# Designing a minibinder against UPF0250 protein EYN54_08210

The target is UPF0250 protein EYN54_08210 from Methylococcales.

Target sequence: MTEHTSLLDFPCSFALKVVGHSSPTLKDTVLTIIQNHVAEIDKSTVKSRPSKNGKYTALTVTIVATSQVQLDAIYHDLTDCDAIVMAL

Starting binder: SRKEALIKKGKKIMEAFKKVMREILKIKEMEAYIEIKSPDKLVATFNIIYEKNGEERPVQIILNVFLDMSDSDIEELLKDLKELLKEALKEQ

Structure prediction before any mutation:
Amino acid sequence: MTEHTSLLDFPCSFALKVVGHSSPTLKDTVLTIIQNHVAEIDKSTVKSRPSKNGKYTALTVTIVATSQVQLDAIYHDLTDCDAIVMAL
Amino acid sequence: SRKEALIKKGKKIMEAFKKVMREILKIKEMEAYIEIKSPDKLVATFNIIYEKNGEERPVQIILNVFLDMSDSDIEELLKDLKELLKEALKEQ
């Protein structure tokens, strides 16, 4: 799934936004998926915010994106994961 | 059938999500489609061009929809997603 293809000059800082079912393992699951496609993630910079009723958690993971192909691959793997509800 | 129920649910969520997006963004273009992934899961994809601060901005949103989501589950999800999307799209 592509985002912002006409506006991106690679390499660039890109904030991946992922919403999933709240669980103790959601953050690690999302990070494992993203790490397959990026060199490094500073895990201390990951932002997490639960929804009002606590059923969902929004994660923001900032990466250095190097190509649209890389971003597309990340989004495909994220949406294949059943713990994830939405990605943008 | 399970496939028919899943497609009906996906179309319902797709149209409701479009309404949410029109409420929070100045939409220039919006294209949406669904793809069946398994007997109990589909993916809805939204390709949107919206206007912010006089500039057109593209965003793609991908939503996983599951057959076991009740109507009340869907309603709560869309409410939660609306608030999360407002925040997420402000940062751009």
């Amino acid at each position: 799934m592509t985002e912002h293809t006409s506006l991106l000059d690679f390499p660039c800082s890109f904030a991946l936004k992922v919403v999933g079912h709240s669980s103790p393992t959601l953050k690690d699951t999302v990070l494992t998926i993203i790490q397959n496609h990026v060199a490094e993630i500073d895990k201390s910079t990951v932002k997490s915010r639960p929804s009002k009723n606590g059923k969902y958690t929004a994660l923001t993971v900032t990466i250095v994106a190097t190509s649209q192909v890389q971003l597309d691959a990340i989004y495909h793997d994220l949406t294949d994961c059943d713990a994830i509800v939405m990605a943008l | 059938s399970r496939k028919e129920a899943l497609i009906k649910k996906g179309k319902k969520i797709m149209e409701a999500f479009k309404k949410v997006m029109r409420e929070i963004l100045k939409i220039k273009e919006m294209e949406a489609y669904i793809e069946i992934k398994s007997p109990d899961k589909l993916v809805a994809t939204f390709n949107i061009i919206y206007e912010k601060n006089g500039e057109e901005r593209p965003v793609q949103i991908i939503l996983n929809v599951f057959l076991d989501m009740s109507d009340s589950d869907i309603e709560e999800l869309l409410k939660d997603l609306k608030e999360l999307l407002k925040e997420a799209l402000k940062e751009q």

All structures and outcomes here are computed by a structural model, so the effects are plausible but untested predictions.

## E91L

What does leucine do in place of Glu91, on the binder's second helix? Predicted binding is essentially unchanged, and the starting design remains the incumbent, the best so far. Glu91 forms a salt bridge with target Lys17, whereas Leu91 finds no lasting partner, so this bridge appears dispensable.

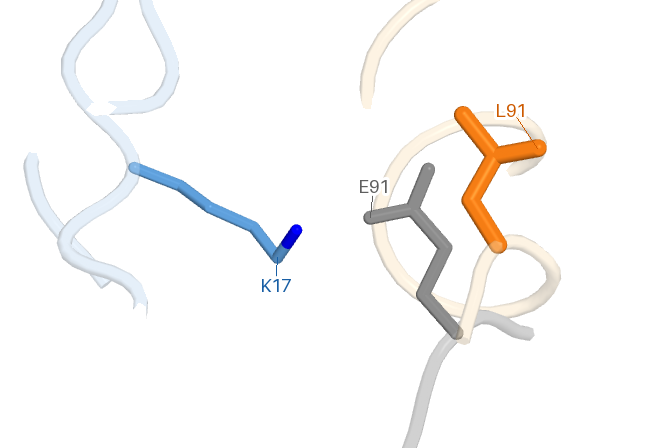
E91L beside target Lys17, with the old side chain gray, the new one orange and target residues blue. In every panel, a dashed line is a polar contact in that particular model; some don't hold up in repeat predictions, and the text doesn't count them.

## E87R

What follows a charge reversal one turn back along that helix? Expected affinity holds level, so the incumbent stays. Binder Glu87 only grazes target Arg49. Arg87 rests against it, bringing like charges together, and the binder's Glu91 bridge disappears. Added contact may offset the less favorable charges.

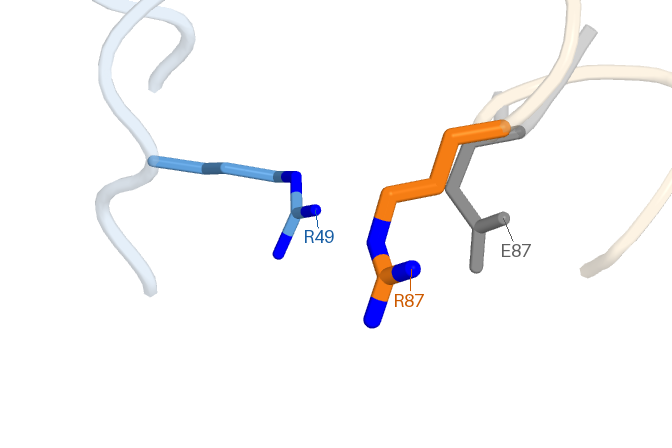
E87R with target Arg49.

## L81A

How does shrinking Leu81, on the same helix, affect the design? The modelled interface is about as good, and the substitution is dropped. Leucine touches target Val19 and Met86, while alanine reaches only Met86. Neighboring contacts rearrange, with binder Glu76 trading a salt bridge to target Lys55 for a hydrogen bond to Ser51.

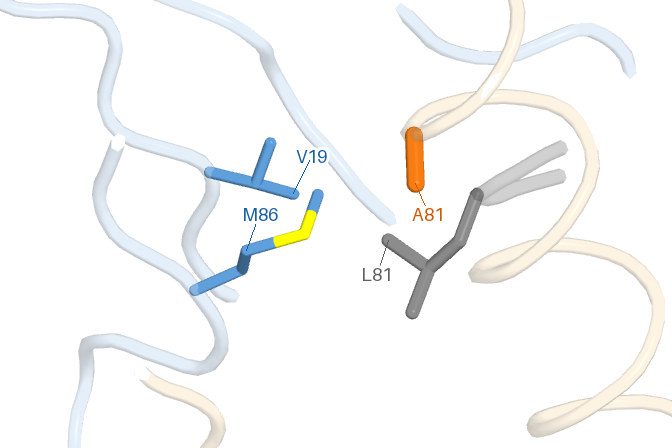
L81A with target Val19 and Met86.

## K41A/L77M/L89M

What comes of trimming a strand lysine and exchanging helix leucines for methionines? Predicted binding holds steady, and the incumbent stands. Ala41 loses lysine's salt bridge to target Asp82 and hydrogen bond to the Thr79 backbone. Binder Lys37 may compensate by engaging that backbone and target Asp80. Met77 preserves contact with target Tyr56 and Val85, while Met89 loosens contact with Leu88.

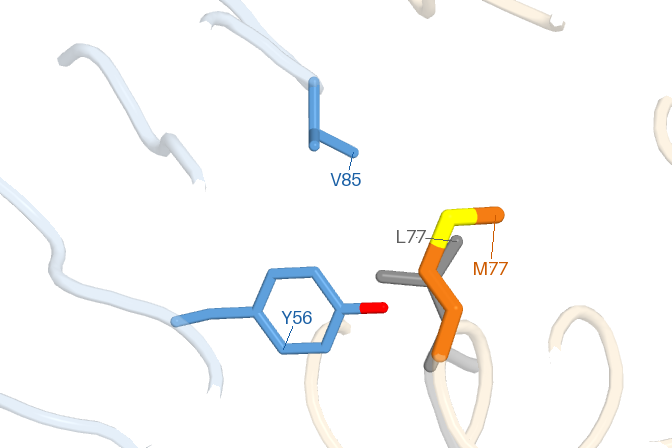
L77M with target Tyr56 and Val85.

## I62H

How does histidine fare at position 62, in the binder's third strand? The modelled interface improves, and this variant becomes the incumbent. Like isoleucine, His62 lies against target Tyr75 and Thr79 and pairs its backbone with Ala87. Binder Val43 now also meets Thr79. A flat, polar ring may suit these hydroxyl-bearing neighbors, although the largely unchanged contacts do not settle the reason.

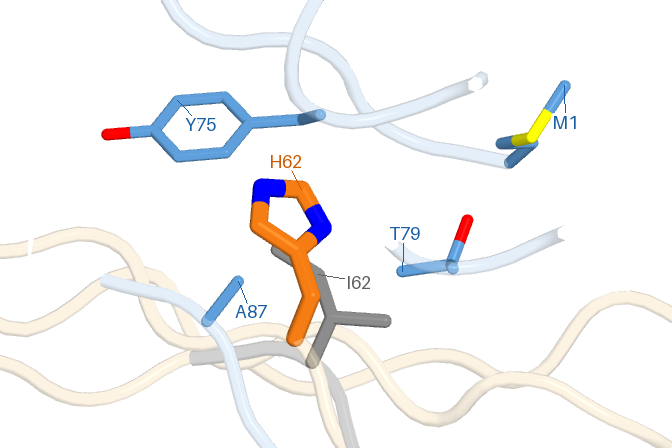
I62H with target Met1, Tyr75, Thr79 and Ala87.

## E29S

Does serine at position 29, in the binder's first strand, make a difference? Expected affinity scarcely moves, and the His62 incumbent stays. Neither glutamate nor serine makes sustained contact with the target.

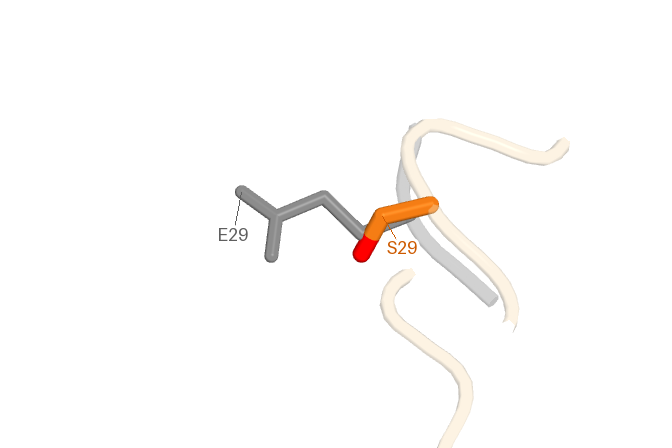
E29S, with no target residue near enough to draw.

## K11L/P39D/A88V

What happens when the binder's first helix, a loop and the second helix change together? The variant is a comparable predicted binder and is set aside. Positions 11 and 39 remain off the interface, and Val88 meets target Lys17 just as alanine does. Binder Leu84 and Glu91 gain contacts with target Arg49, without evident benefit.

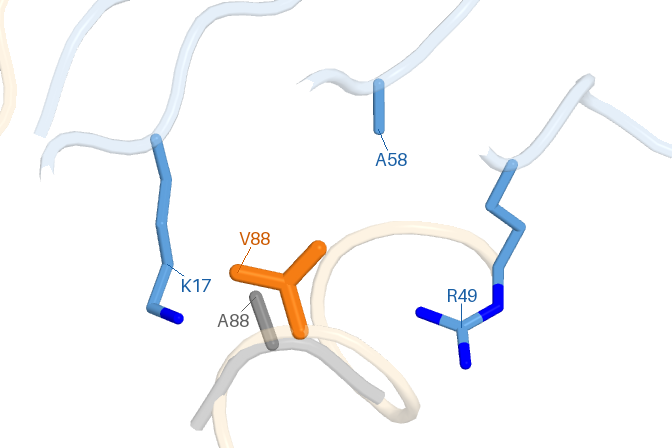
A88V with target Lys17, Arg49 and Ala58.

## S72D/K79H/E83I

What is the effect of replacing three polar residues along the second helix? The combination is predicted to boost binding and becomes the incumbent. None of the old side chains holds the target consistently. Now Asp72 brushes target Lys55, His79 brushes Lys52, and Ile83 rests on Arg49, plausibly against the hydrocarbon part of its side chain.

Elsewhere, binder Ile49 and Pro58 reach target Leu7 and Leu8, and binder Gln60 hydrogen-bonds to Gln68. Binder Asp80 lets go of target Asn53 and Tyr56, and Leu81 leaves Val19. No single substitution can be credited with the gain.

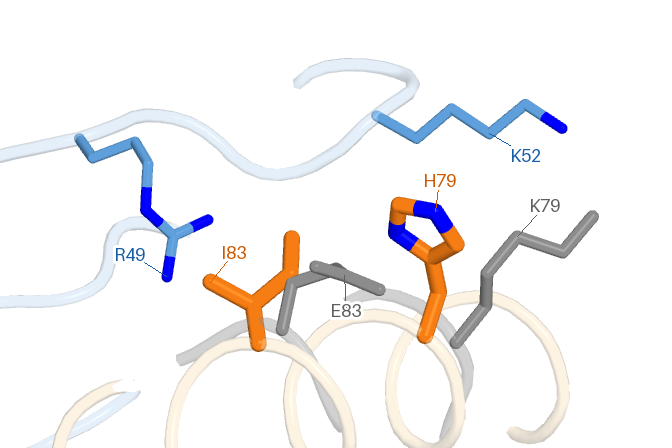
E83I and K79H with target Arg49 and Lys52, the old binder overlaid on the new pose.

## E29A/E56D/L77I

How do shorter strand residues and a reshaped helix leucine compare? Predicted binding is similar, so the incumbent remains. Ala29 gives up a faint contact with target His4, and Asp56 still skims Leu7. Ile77 retains leucine's hydrophobic seat on target Tyr56, Val85 and Met86. Binder Glu76 loses its bridge to target Lys55 without apparent cost.

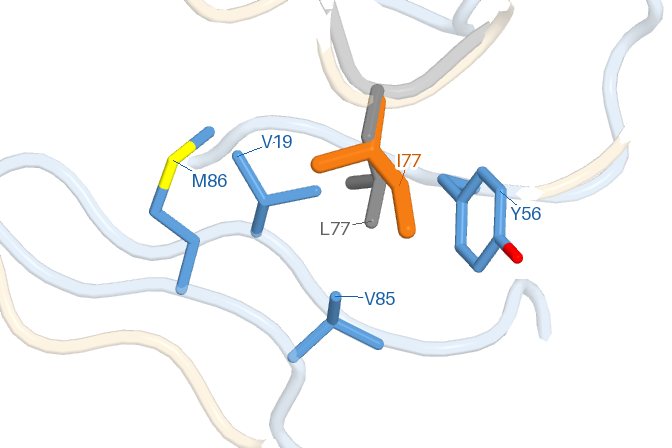
L77I with target Val19, Tyr56, Val85 and Met86.

## L84V

What does a smaller hydrophobic residue do at position 84 of the second helix? The modelled interface neither improves nor deteriorates, and leucine is retained. Valine still reaches target Lys17 and Leu88, and binder Val59 joins it against Leu88. Leucine's full length seems unnecessary here.

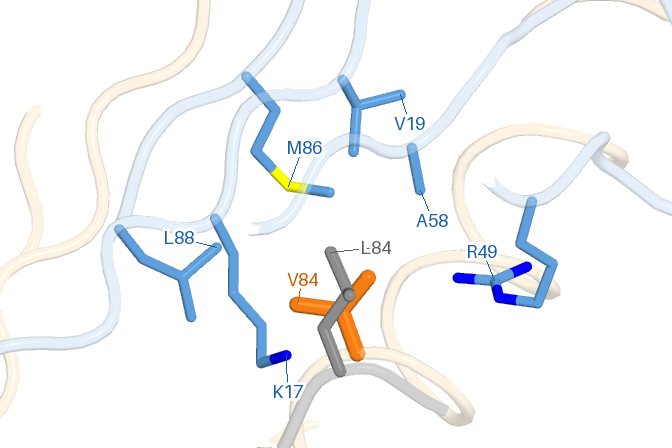
L84V with target Lys17, Val19, Arg49, Ala58, Met86 and Leu88.

## H62P

What happens with proline in the binder's third strand? The variant is a far poorer predicted binder and is discarded. Pro62 keeps contact with target Thr79 but loses Tyr75 and the backbone hydrogen bond to Ala87. The pose shifts, and binder Val43 and Ile49 lose their target contacts. Proline has no amide hydrogen and restricts backbone shape, so it probably disrupts the strand pairing that both isoleucine and histidine support.

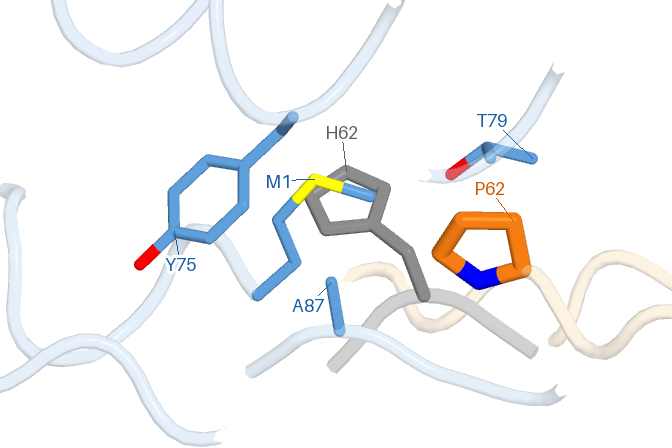
H62P with target Met1, Tyr75, Thr79 and Ala87.

## E87K

How does lysine at helix position 87 compare with glutamate? Expected affinity is much the same, and the incumbent stays. In the incumbent, Glu87 forms a salt bridge with target Lys17. Lys87 forfeits it and places a positive charge near target Arg49. As with arginine earlier, the model tolerates this reversal.

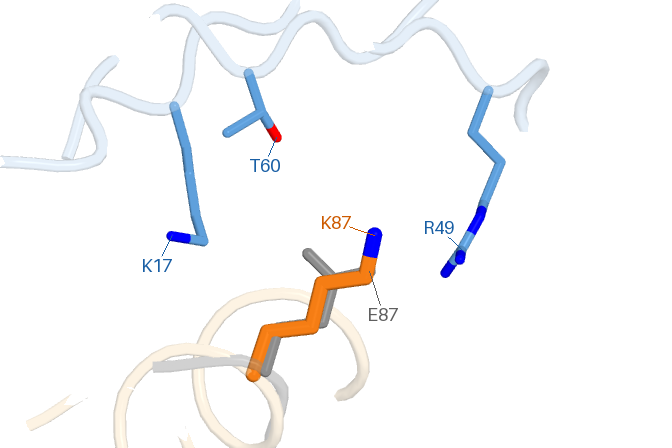
E87K with target Lys17, Arg49 and Thr60.

## E29S/L63I/H79N

What does isoleucine in the third strand do alongside two small polar replacements? Predicted binding is unaltered overall, and the variant is not kept. Binder position 63 switches from target Val85 to Met86, exchanging one hydrophobic partner for another. Ser29 drops the slight contact with target His4, while Asn79 grazes Lys52 as histidine does.

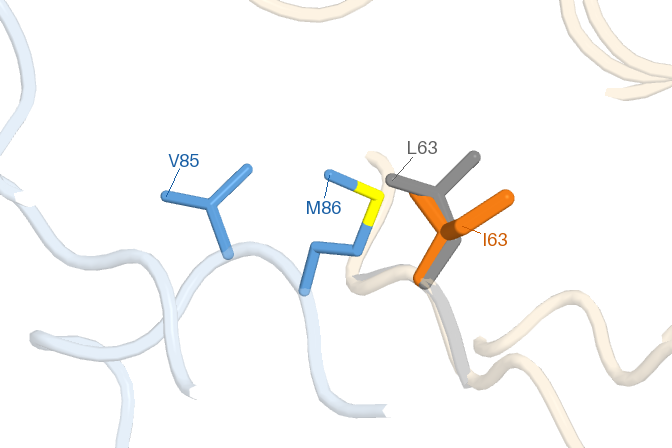
L63I with target Val85 and Met86.

## E29M/E76K/L84P

What results from a strand methionine combined with a charge reversal and a proline in the second helix? The modelled interface deteriorates sharply, so the incumbent stands. Binder Glu76 nestles into the target's Ser51 to Tyr56 stretch, hydrogen-bonding to side chains and backbone and pairing with Lys55. Lys76 keeps none of this. Pro84 loses leucine's contacts with target Lys17 and Leu88, while Met29 merely skims Met1.

Repulsion from the target's lysine-bearing loop and distortion of the helix by proline are both plausible causes, but this variant cannot separate them.

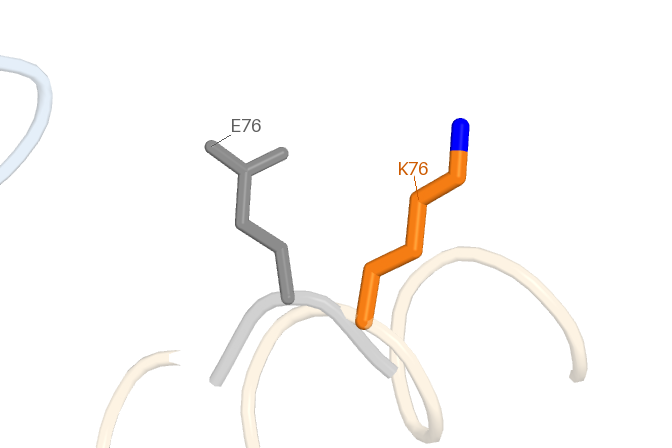
E76K, with the old binder overlaid on the new pose and no target residue near enough to draw.

## L63I/E87M/E91K

What if both glutamates near the binder's C-terminus change along with Leu63? Expected affinity stays about level, and nothing is carried forward. Met87 and Lys91 give up the salt bridges to target Lys17, and Ile63 again moves to Met86. Binder Asp80 and Ile83 also release target Arg49, which suggests that these contacts are not essential either.

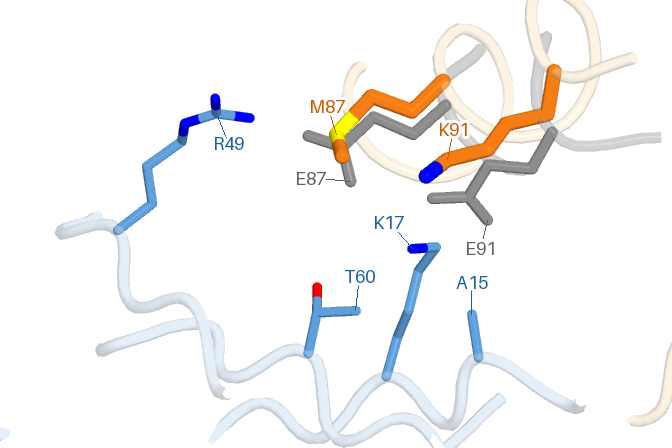
E87M and E91K with target Ala15, Lys17, Arg49 and Thr60.

## I61F/I83E/L84W

How do aromatic residues at 61 and 84 fare with glutamate restored at 83? The set is expected to reduce affinity greatly and is rejected. Phe61 still touches target Met86 and Leu88, and Trp84 still touches Lys17 and Leu88, but Glu83 loses Arg49. The binder also loses contacts with target Leu7, Leu8 and Gln68. Large rings converging on Leu88 may crowd the interface, though the reversion at 83 could also contribute.

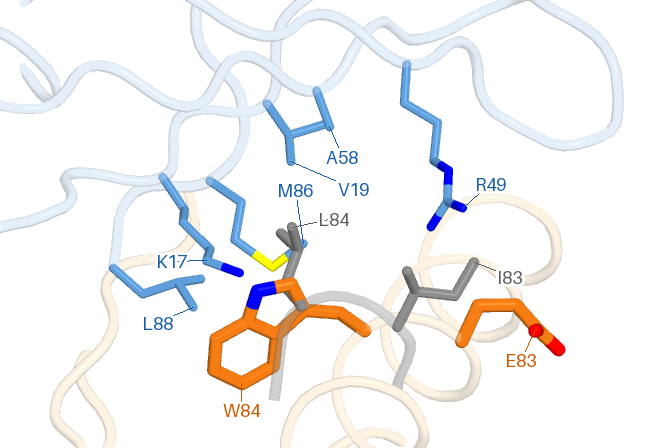
L84W and I83E with target Lys17, Val19, Arg49, Ala58, Met86 and Leu88.

## K37V/I61V/D80E

What do two strand valines and a longer helix acid bring? The result is an equivalent predicted binder, leaving the incumbent in place. Position 37 stays clear of the target, and Val61 maintains contact with target Met86 and Leu88. Glu80 keeps aspartate's bridge to target Arg49 and contact with Ser51, adding a hydrogen bond to the Lys52 backbone. Meanwhile, binder Glu76 releases its bridge to Lys55.

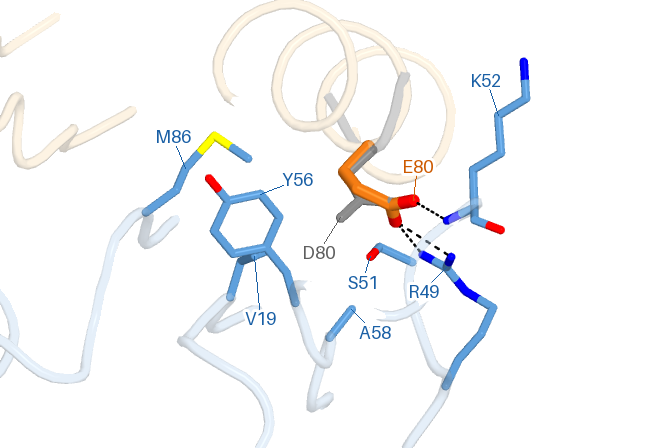
D80E with target Val19, Arg49, Ser51, Lys52, Tyr56, Ala58 and Met86.

## E91W

What does tryptophan do near the end of the second helix? Predicted binding shows no real change, and Glu91 stays. Like leucine earlier, Trp91 gives up the bridge to target Lys17 and finds no stable replacement.

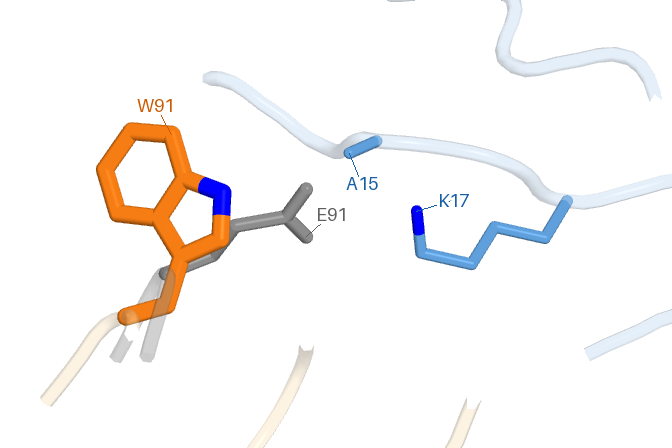
E91W with target Ala15 and Lys17.

## V43N/H79D/D80W

How does tryptophan at helix position 80 fare with polar substitutions at 43 and 79? The modelled interface is on a par with the incumbent, which is retained. Trp80 trades the salt bridge for broad contact with target Val19, Arg49, Ser51 and Ala58. Asn43 weakens contact with target Thr79, Asp79 leaves Lys52, and binder Glu76 loses part of its hold on the loop. Gains and losses may cancel.

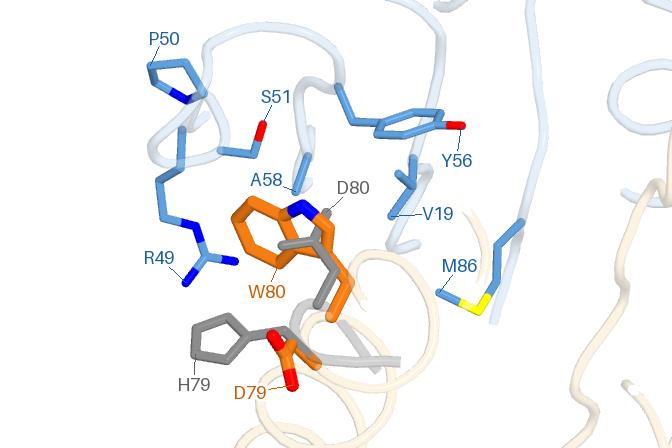
D80W and H79D with target Val19, Arg49, Pro50, Ser51, Tyr56, Ala58 and Met86.

## The resulting design

The best design carries I62H/S72D/K79H/E83I. It is a far better predicted binder than the starting design, with a confidently modelled interface.

Final binder: SRKEALIKKGKKIMEAFKKVMREILKIKEMEAYIEIKSPDKLVATFNIIYEKNGEERPVQIHLNVFLDMSDDDIEELLHDLKILLKEALKEQ

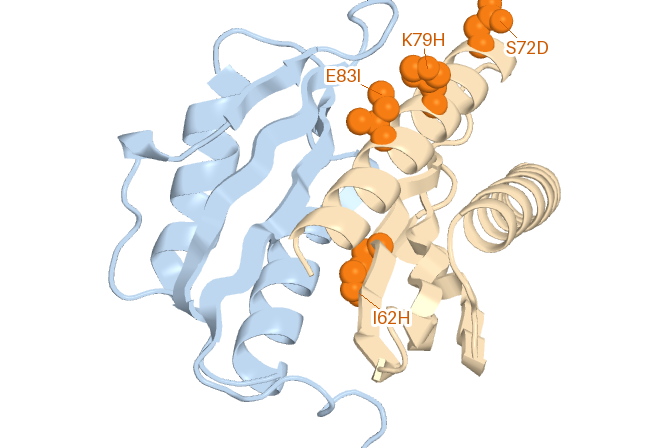
The final complex, with the target pale blue, the binder pale orange and side chains that differ from the start as orange spheres.

## What this target wants from a binder

The predictions favor a binder strand paired with the target's edge, with backbone hydrogen bonds from positions 62 and 64 to target Ala87 and Val85. Histidine is the preferred residue among those tried at 62, against target Tyr75 and Thr79. Binder Asn64, never varied, also bonds to the backbone of target Thr79, Cys81 and Ile84.

Beside this strand, modest hydrophobic side chains at binder positions 61, 63, 77, 81 and 84 cover target Val85, Met86 and Leu88. Valine is tolerated at 61 and 84, and alanine at 81.

Along the helix, the predictions favor Asp72, His79 and Ile83 as a set, and support keeping Glu76 in the target's Ser51 to Tyr56 stretch. Position 80 accommodates an acid or tryptophan beside target Arg49. Positions 87 and 91 are permissive, and their salt bridges appear optional.

The clearest thing to avoid is proline at 62. Lys76 with Pro84, and Phe61 with Glu83 and Trp84, also occur in much poorer predicted binders, although their individual effects remain unresolved.